# Nanobody mutants against a TIGR02453 family protein

The target is a TIGR02453 family protein from Eubacteriales.

Target sequence: MFEGFSGATVDFMWGIRFNNEKSWFEAHKEEYLTHFQRPMKALANEVYDRFLDKHPDLDLVCKVSRIYRDARRLFGRGPYKDHLWLSLVRPHVEPGSEPVFWFELEPEGWSCGMGFWMAPAVTMAKLRARMDRDPKPMEQLARRLNKQDQFILEGEDYKRPKAAPSPLLQPWYSKKSFALSHSAPHQELLWSHDLADTLVDSFEFLLPYYQYILSLSGDPDPRQA

Starting nanobody, numbered sequentially: EVQLVESGGGLVQAGGSLRLSCAASGFPFSRSTMGWYRQAPGKQRVVVASIFDERHTMYPDSVKGRFTISRDNAKNTVYLQMNSLKPEDTAVYYCAKRGAFPGGLAHWGQGTQVTVSS

Folding the sequences together gives this model.
């Protein structure tokens, strides 16, 4: 059962950030496992189990990121990440083709949400075509998002976005890709089981957006008419 | 499109001060974690300041007390005030936006050179 992260978790993250080399990591590997990796795995397993108990029809698995950076993505940094995340994803789909649910812990704070790193262009085209044909479902989702301030729509816009069917939809219509995200500095909830409760509630809030996006897969590709 | 444009770098004598600015556009600036990183030749790019909001800032010990990060949400601008500069602070300084999606790339500016002469 997840019982919280700790000050030792934060100490490890700052330590590896400023001492990003194999000798330091190997010397502090037990702190990494005890205070970061295993608690993240415990959190992932608990949130996964509770979310799927409520939604047994979702075909999700949980994953925890690795501490090692991809050598092609160093950008002048060392070989280790200073952050970890968990994600809930559908298995057996092309990587990046579907949105994921996530929680990430990093030295500055934490985030959670649902969305894409880089959405497939076809998915965004289908979303816009849906809004063109039948704007009401997405308008309901947009209004629902706008009535609260924990999750925000993020993502890169097109330079010259086309006009949406309504002003309410324009932020969605303009996106090349998107995520619905919450970010915060470190807080007391991170140090206790309350984080697991918060994540389950967060993923419940995000689920209608996730399901709407998944429903696009059966639509024809509007770019290949 | 996310755009981050740094300015304010230059040559300064040790003990001097500089103020860097980063003009941001293309994203919800007021809700995004911003940061300043630096990279000296042959060294790793490292964070020197992060800001979530005006009450939540973080600094490594090497610059704490000398550097101050701030933001102006009305102008979509992040600042780095650097005081008591040392030759060790010589580097290219980058403004960065934290990515929304986990494990994704931070968006980086082009960088601005800061050179501190002894």
């Amino acid at each position: 059962m997840f019982e919280g992260f700790s000050g030792a978790t934060v100490d490890f993250m700052w330590g590896i950030r400023f001492n990003n080399e194999k000798s330091w990591f190997e010397a502090h590997k037990e702190e990494y496992l005890t205070h970061f990796q295993r608690p993240m795995k415990a959190l992932a397993n608990e949130v996964y189990d509770r979310f799927l108990d409520k939604h047994p029809d979702l075909d999700l698995v949980c994953k925890v990121s690795r501490i090692y950076r991809d050598a092609r993505r160093l950008f002048g940094r060392g070989p280790y990440k200073d952050h970890l995340w968990l994600s809930l994803v559908r298995p057996h789909v092309e990587p990046g083709s579907e949105p994921v649910f996530w929680f990430e812990l990093e030295p500055e704070g934490w985030s959670c949400g649902m969305g894409f790193w880089m959405a497939p262009a076809v998915t965004m085209a289908k979303l816009r075509a849906r809004m063109d044909r039948d704007p009401k479902p997405m308008e309901q989702l947009a209004r629902r998002l706008n009535k609260q301030d924990q999750f925000i729509l993020e993502g890169e816009d097109y330079k010259r976005p086309k006009a949406a069917p309504s002003p309410l939809l324009q932020p969605w219509y303009s996106k090349k890709s998107f995520a619905l995200s919450h970010s915060a500095p470190h807080q007391e909830l991170l140090w206790s089981h309350d984080l697991a409760d918060t994540l389950v509630d967060s993923f419940e809030f995000l689920l209608p957006y996730y399901q709407y996006i998944l429903s696009l897969s059966g639509d024809p590709d509007p770019r290949q008419a | 499109e996310v755009q981050l444009v740094e300015s304010g770098g230059g040559l300064v004598q040790a003990g001097g001060s500089l103020r860097l600015s980063c003009a941001a556009s293309g994203f919800p600036f007021s809700r995004s974690t911003m940061g300043w990183y630096r990279q000296a030749p042959g060294k790793q790019r490292v964070v020197v300041a992060s800001i979530f909001d005006e009450r939540h800032t973080m600094y490594p010990d090497s610059v704490k007390g000398r550097f101050t990060i701030s933001r102006d949400n009305a102008k979509n601008t992040v600042y780095l005030q650097m005081n008591s500069l040392k030759p060790e602070d010589t580097a290219v300084y980058y403004c960065a936006k934290r990515g929304a999606f986990p494990g994704g790339l931070a968006h980086w500016g082009q960088g601005t050179q800061v050179t501190v002469s002894s």

All structures and effects on binding here are computed predictions, not laboratory measurements.

## 1. P to S at position 102

In the binder's CDR3 loop, P102 rests against target W85, W102 and E104. With serine, predicted affinity falls, and the starting design remains the current lead. S102 hydrogen-bonds to target H83 and E104 but leaves both tryptophans, suggesting that polar bonds cannot replace the packing and rigidity of proline's ring.

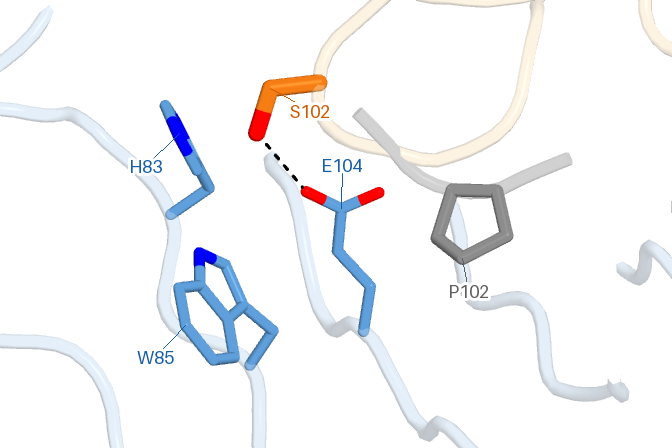
P to S at position 102, with the old binder overlaid on the new pose: old side chain gray, new orange, and target H83, W85 and E104 blue. Throughout, dashed lines are the polar contacts of just the one model drawn; the text counts only contacts that most of the models share.

## 2. R to K at position 98

CDR3 residue R98 forms salt bridges with target E104 and E106 and a hydrogen bond with S111. The modelled interface improves with lysine, and this mutant becomes the current lead. K98 keeps the E104 bridge and still touches E106, but gives up the other bonds. The contacts do not explain the gain; perhaps a slimmer cation fits this acidic patch more easily.

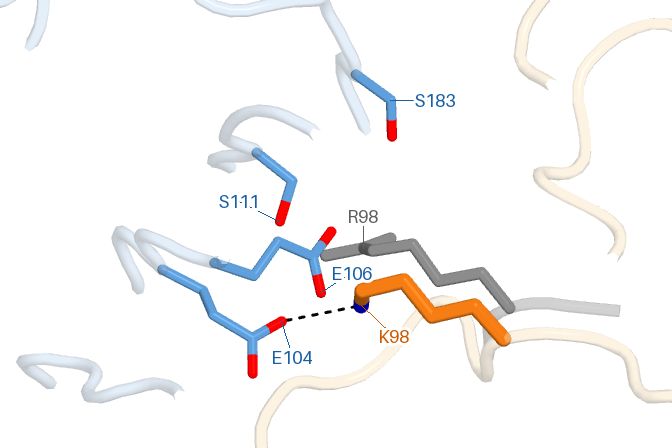
R to K at position 98, beside target E104, E106 and S111.

## 3. F to L at position 101

F101, in CDR3, lies against target V100, W102, G115, F116 and W117. Leucine is predicted to destabilize the complex. It loses V100, and binder framework residues Q44 and R45 lose hydrogen bonds to the target backbone. In this loop, the smaller side chain may fill the hydrophobic patch less well.

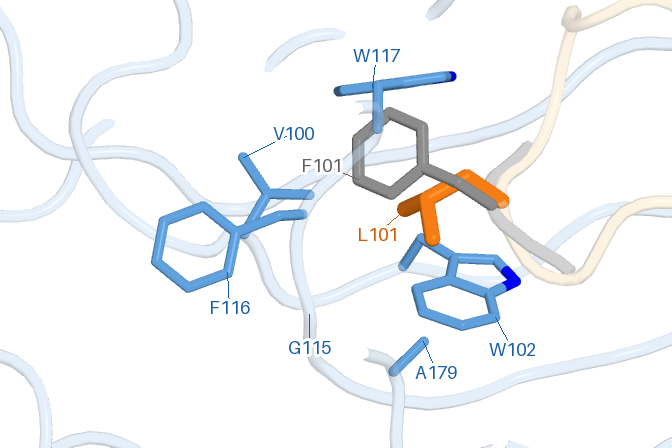
F to L at position 101, among target V100, W102, F116 and W117.

## 4. F to M at position 101, P to S at position 102

Together, these CDR3 residues cover an aromatic surface that includes target W85, W102, F116 and W117. Predicted affinity decreases sharply. M101 loses target V100 and G115, while S102 only grazes W117. A new salt bridge from binder K97 to target E154 apparently cannot offset the lost packing.

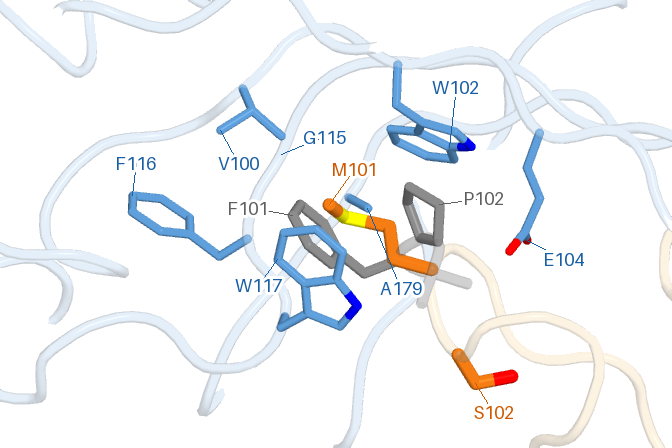
F to M at position 101 and P to S at position 102, with target W102, F116 and W117.

## 5. F to G at position 101

This mutation removes the binder ring that contacts target V100, W102 and G115 through W117. The mutant is less likely to bind, by the model. G101 merely brushes target W102, E104 and A179, probably leaving the patch unfilled and the loop looser.

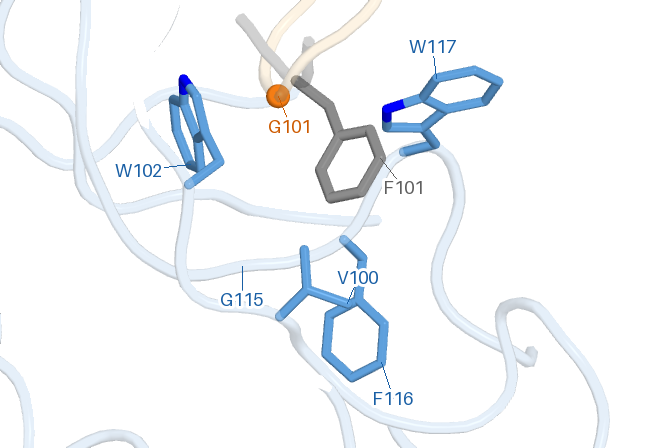
F to G at position 101, near target V100, W102, F116 and W117.

## 6. P to S at position 102, G to A at position 104, L to K at position 105

In CDR3, P102 contacts target W85, W102 and E104, G104 skims target W117, and L105 leans on target F75. The modelled interface deteriorates badly. The binder shifts: S102 again trades tryptophan packing for hydrogen bonds, A104 stays peripheral, and K105 leaves F75 for a salt bridge with target E156. Losing hydrophobic contacts at both sites may be the cause.

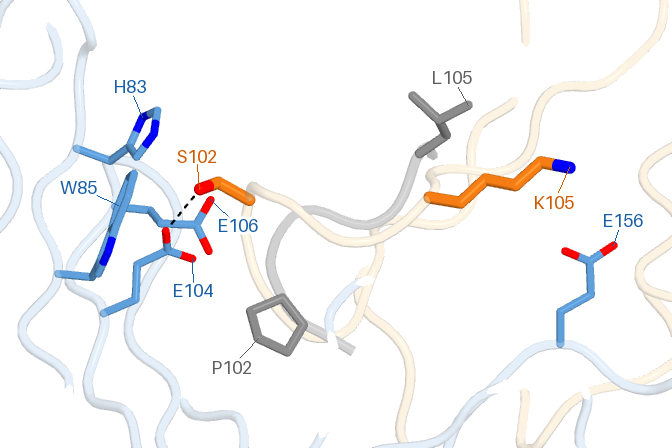
P to S at position 102 and L to K at position 105, with the old binder overlaid on the new pose, near target W85, E104 and E156.

## 7. P to T at position 28, F to E at position 52, G to Y at position 104

CDR1 residue P28 lightly touches target L153 through G155, CDR2 residue F52 sits on target A184 and P185, and CDR3 residue G104 skims target W117. By the model, this mutant is far less likely to bind. No reliable placement emerges, so contacts offer no explanation. A charge against a nonpolar surface or a bulky ring replacing glycine could each contribute.

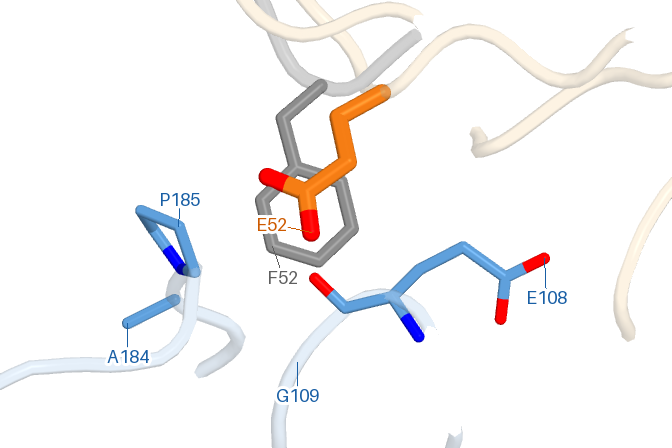
F to E at position 52, with target E108, A184 and P185.

## 8. F to G at position 101, P to S at position 102

Both original CDR3 residues touch target W102, with F101 also reaching F116 and W117, and P102 reaching W85. Predicted affinity falls steeply, and the binder cannot be placed with confidence. Each mutation is unfavorable alone; together they probably strip the loop of both its anchor and its stiffness.

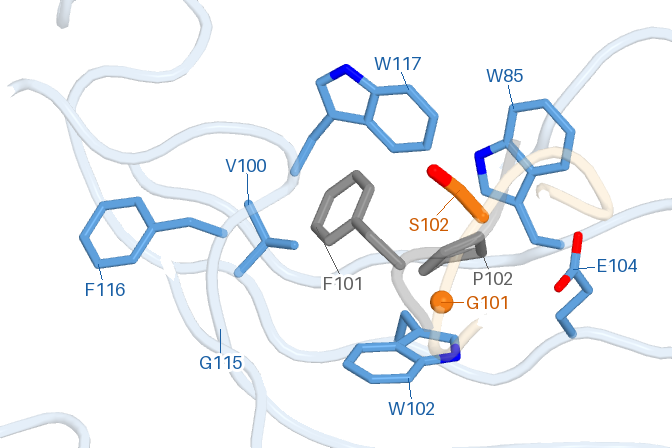
F to G at position 101 and P to S at position 102, with target W85, W102 and W117.

## 9. P to T at position 28, M to I at position 58, P to R at position 102

Binder P28 borders target L153 through G155, M58 in CDR2 contacts target W14 and E108, and P102 meets target W85, W102 and E104. The combination is predicted to destabilize the complex. In a shifted pose, T28 remains marginal, I58 keeps methionine's partners, and R102 retains W85 but loses W102. Replacing proline is a plausible cause, though it is not isolated here.

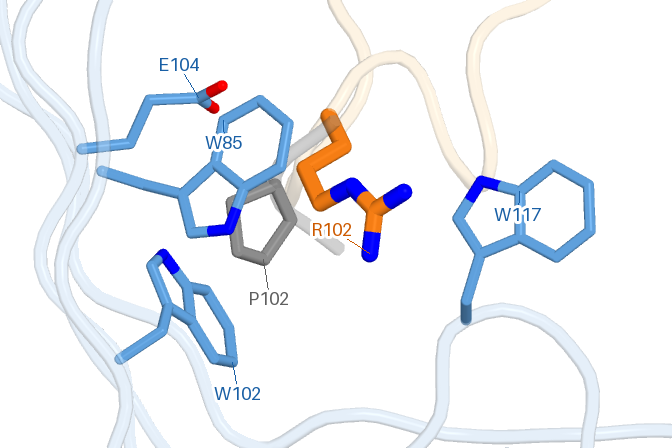
P to R at position 102, beside target W85, W102 and E104.

## 10. S to R at position 32, T to I at position 33

In CDR1, S32 scarcely reaches target E154, and T33 has no consistent partner. Predicted affinity rises, and both mutations join the current lead. R32 forms a salt bridge with E154 and a hydrogen bond with target S183, while I33 nestles against target E106 and E108. The longer side chains likely engage unused surface, though their shares are unclear.

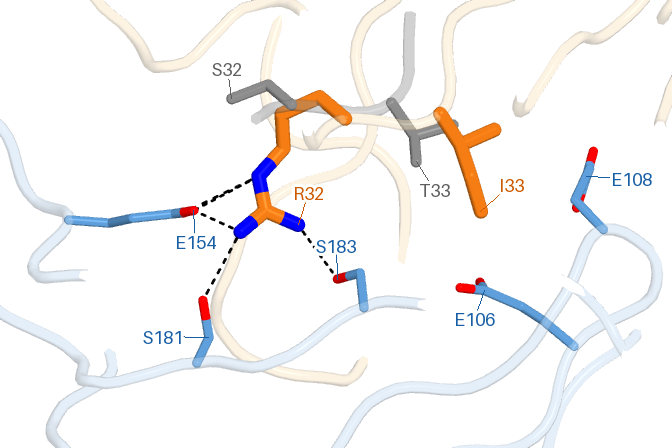
S to R at position 32 and T to I at position 33, with target E106, E108, E154 and S183.

## 11. F to G at position 101

In the current lead, F101 still spans target V100, W102 and G115 through W117. With glycine, the modelled interface deteriorates severely. Only faint contacts with target W102 and E104 remain at this position, so the revised CDR1 seems no substitute for a hydrophobic anchor.

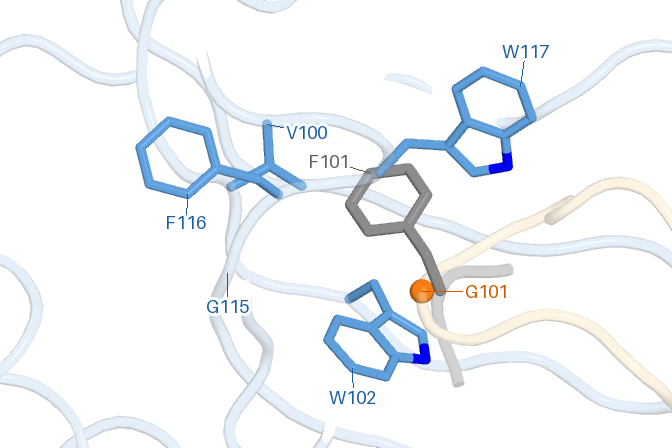
F to G at position 101, among target V100, W102, F116 and W117.

## 12. P to T at position 28

Binder P28 now rests on target I152 and E154. Predicted affinity is essentially unchanged with threonine, and the current lead keeps proline. T28 touches the same residues more lightly, suggesting that this packing contributes little.

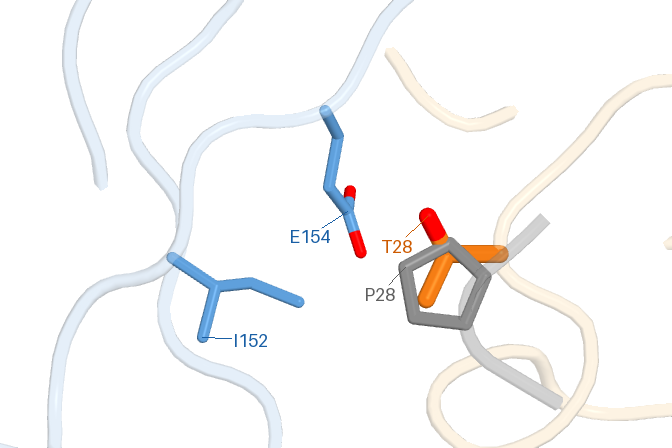
P to T at position 28, next to target I152 and E154.

## 13. P to S at position 102

The current lead's P102 contacts target W85, W102 and E104. Serine is predicted to destabilize the complex greatly. It keeps W85 and hydrogen-bonds to E104 but loses W102, and binder G103 loses its backbone bond to E104. Proline may therefore help position its neighbors too.

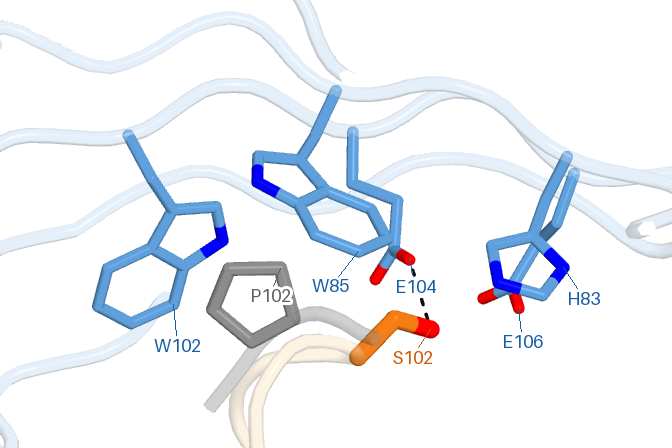
P to S at position 102, near target W85, W102 and E104.

## 14. R to G at position 31, I to T at position 33

In CDR1, R31 hydrogen-bonds to the backbone of target D149 and Q150 and lies along I152; I33 contacts target E106 and E108. Predicted affinity decreases. G31 only brushes target S183, and T33 keeps E108 but not E106. Either loss could account for the result.

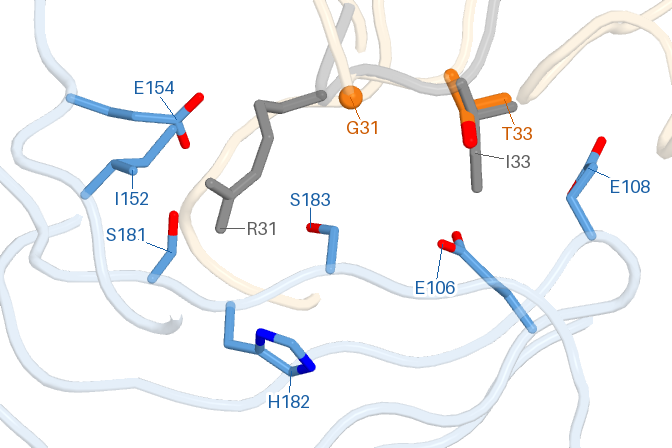
R to G at position 31 and I to T at position 33, with target E106, E108, I152 and S183.

## 15. R to H at position 32, G to I at position 99, F to L at position 101

Binder R32 bonds with target E154 and S183, G99 in CDR3 has no lasting contact, and F101 covers the patch around target W102. The modelled interface improves, making this mutant the current lead.

H32 hydrogen-bonds to E154, I99 just reaches target E106, and L101 sits against target W102, F116, W117 and A179. Binder K97 gains a salt bridge to E154, and binder Y37 replaces S50 in hydrogen-bonding to target E108. Since leucine alone is unfavorable in mutant 3, the surrounding changes may reseat the loop to suit it, but no single mutation can be credited.

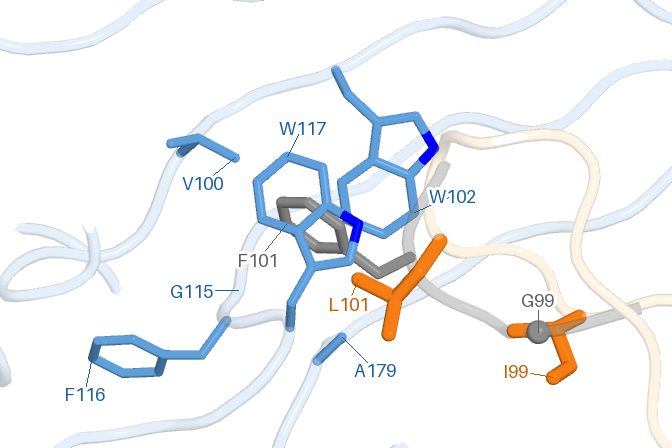
G to I at position 99 and F to L at position 101, with target W102, F116, W117 and A179.

## 16. R to L at position 31

Binder R31 still holds the backbone of target D149 and Q150 and touches I152. Leucine makes the nanobody much less likely to bind, by the model. L31 keeps I152 but cannot make those hydrogen bonds, and binder K98 loses its salt bridge to target E108. Arginine's polar tip seems to supply what packing alone cannot.

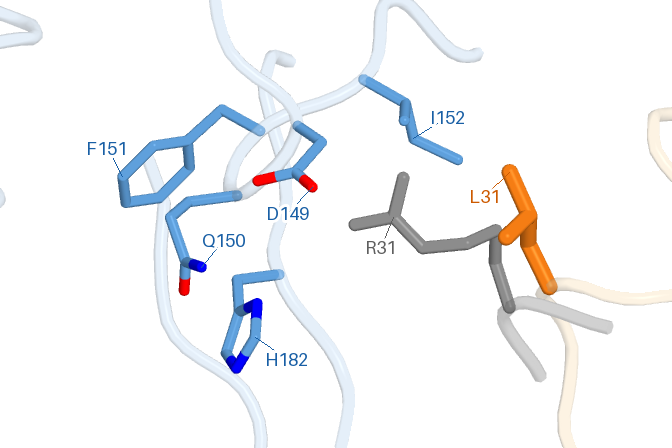
R to L at position 31, beside target D149, Q150 and I152.

## The final design and what the predictions favor

Mutant 15 is the best overall, with predicted affinity far above the start and a confidently modelled interface. It differs from the starting nanobody at H32, I33, K98, I99 and L101.

Final sequence: EVQLVESGGGLVQAGGSLRLSCAASGFPFSRHIMGWYRQAPGKQRVVVASIFDERHTMYPDSVKGRFTISRDNAKNTVYLQMNSLKPEDTAVYYCAKKIALPGGLAHWGQGTQVTVSS

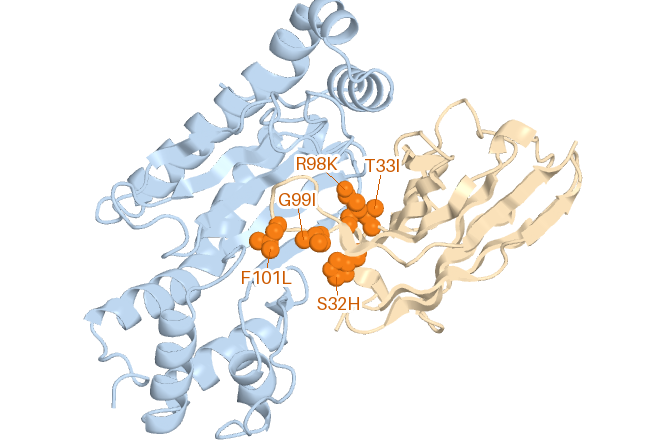
The final complex, with the target pale blue, the binder pale orange and side chains that differ from the start as orange spheres.

The predictions favor a hydrophobic CDR3 tip against target W85, W102, F116 and W117. That means proline at binder position 102 and a bulky nonpolar residue at 101: phenylalanine, or leucine in the final combination.

Around this anchor, they favor positive or hydrogen-bonding partners for the target's glutamates. In the final model, binder K98 pairs with E106 and E108, binder K97 and H32 meet E154, and the CDR3 backbone bonds to E104. Binder I33 adds packing, and arginine is preferred at 31, where it reaches the target backbone.

The changes to avoid, by the model, are glycine at 101, serine or arginine at 102, and loss of the hydrogen-bonding side chain at 31. New polar contacts do not appear to repay lost packing on this target's aromatic surface.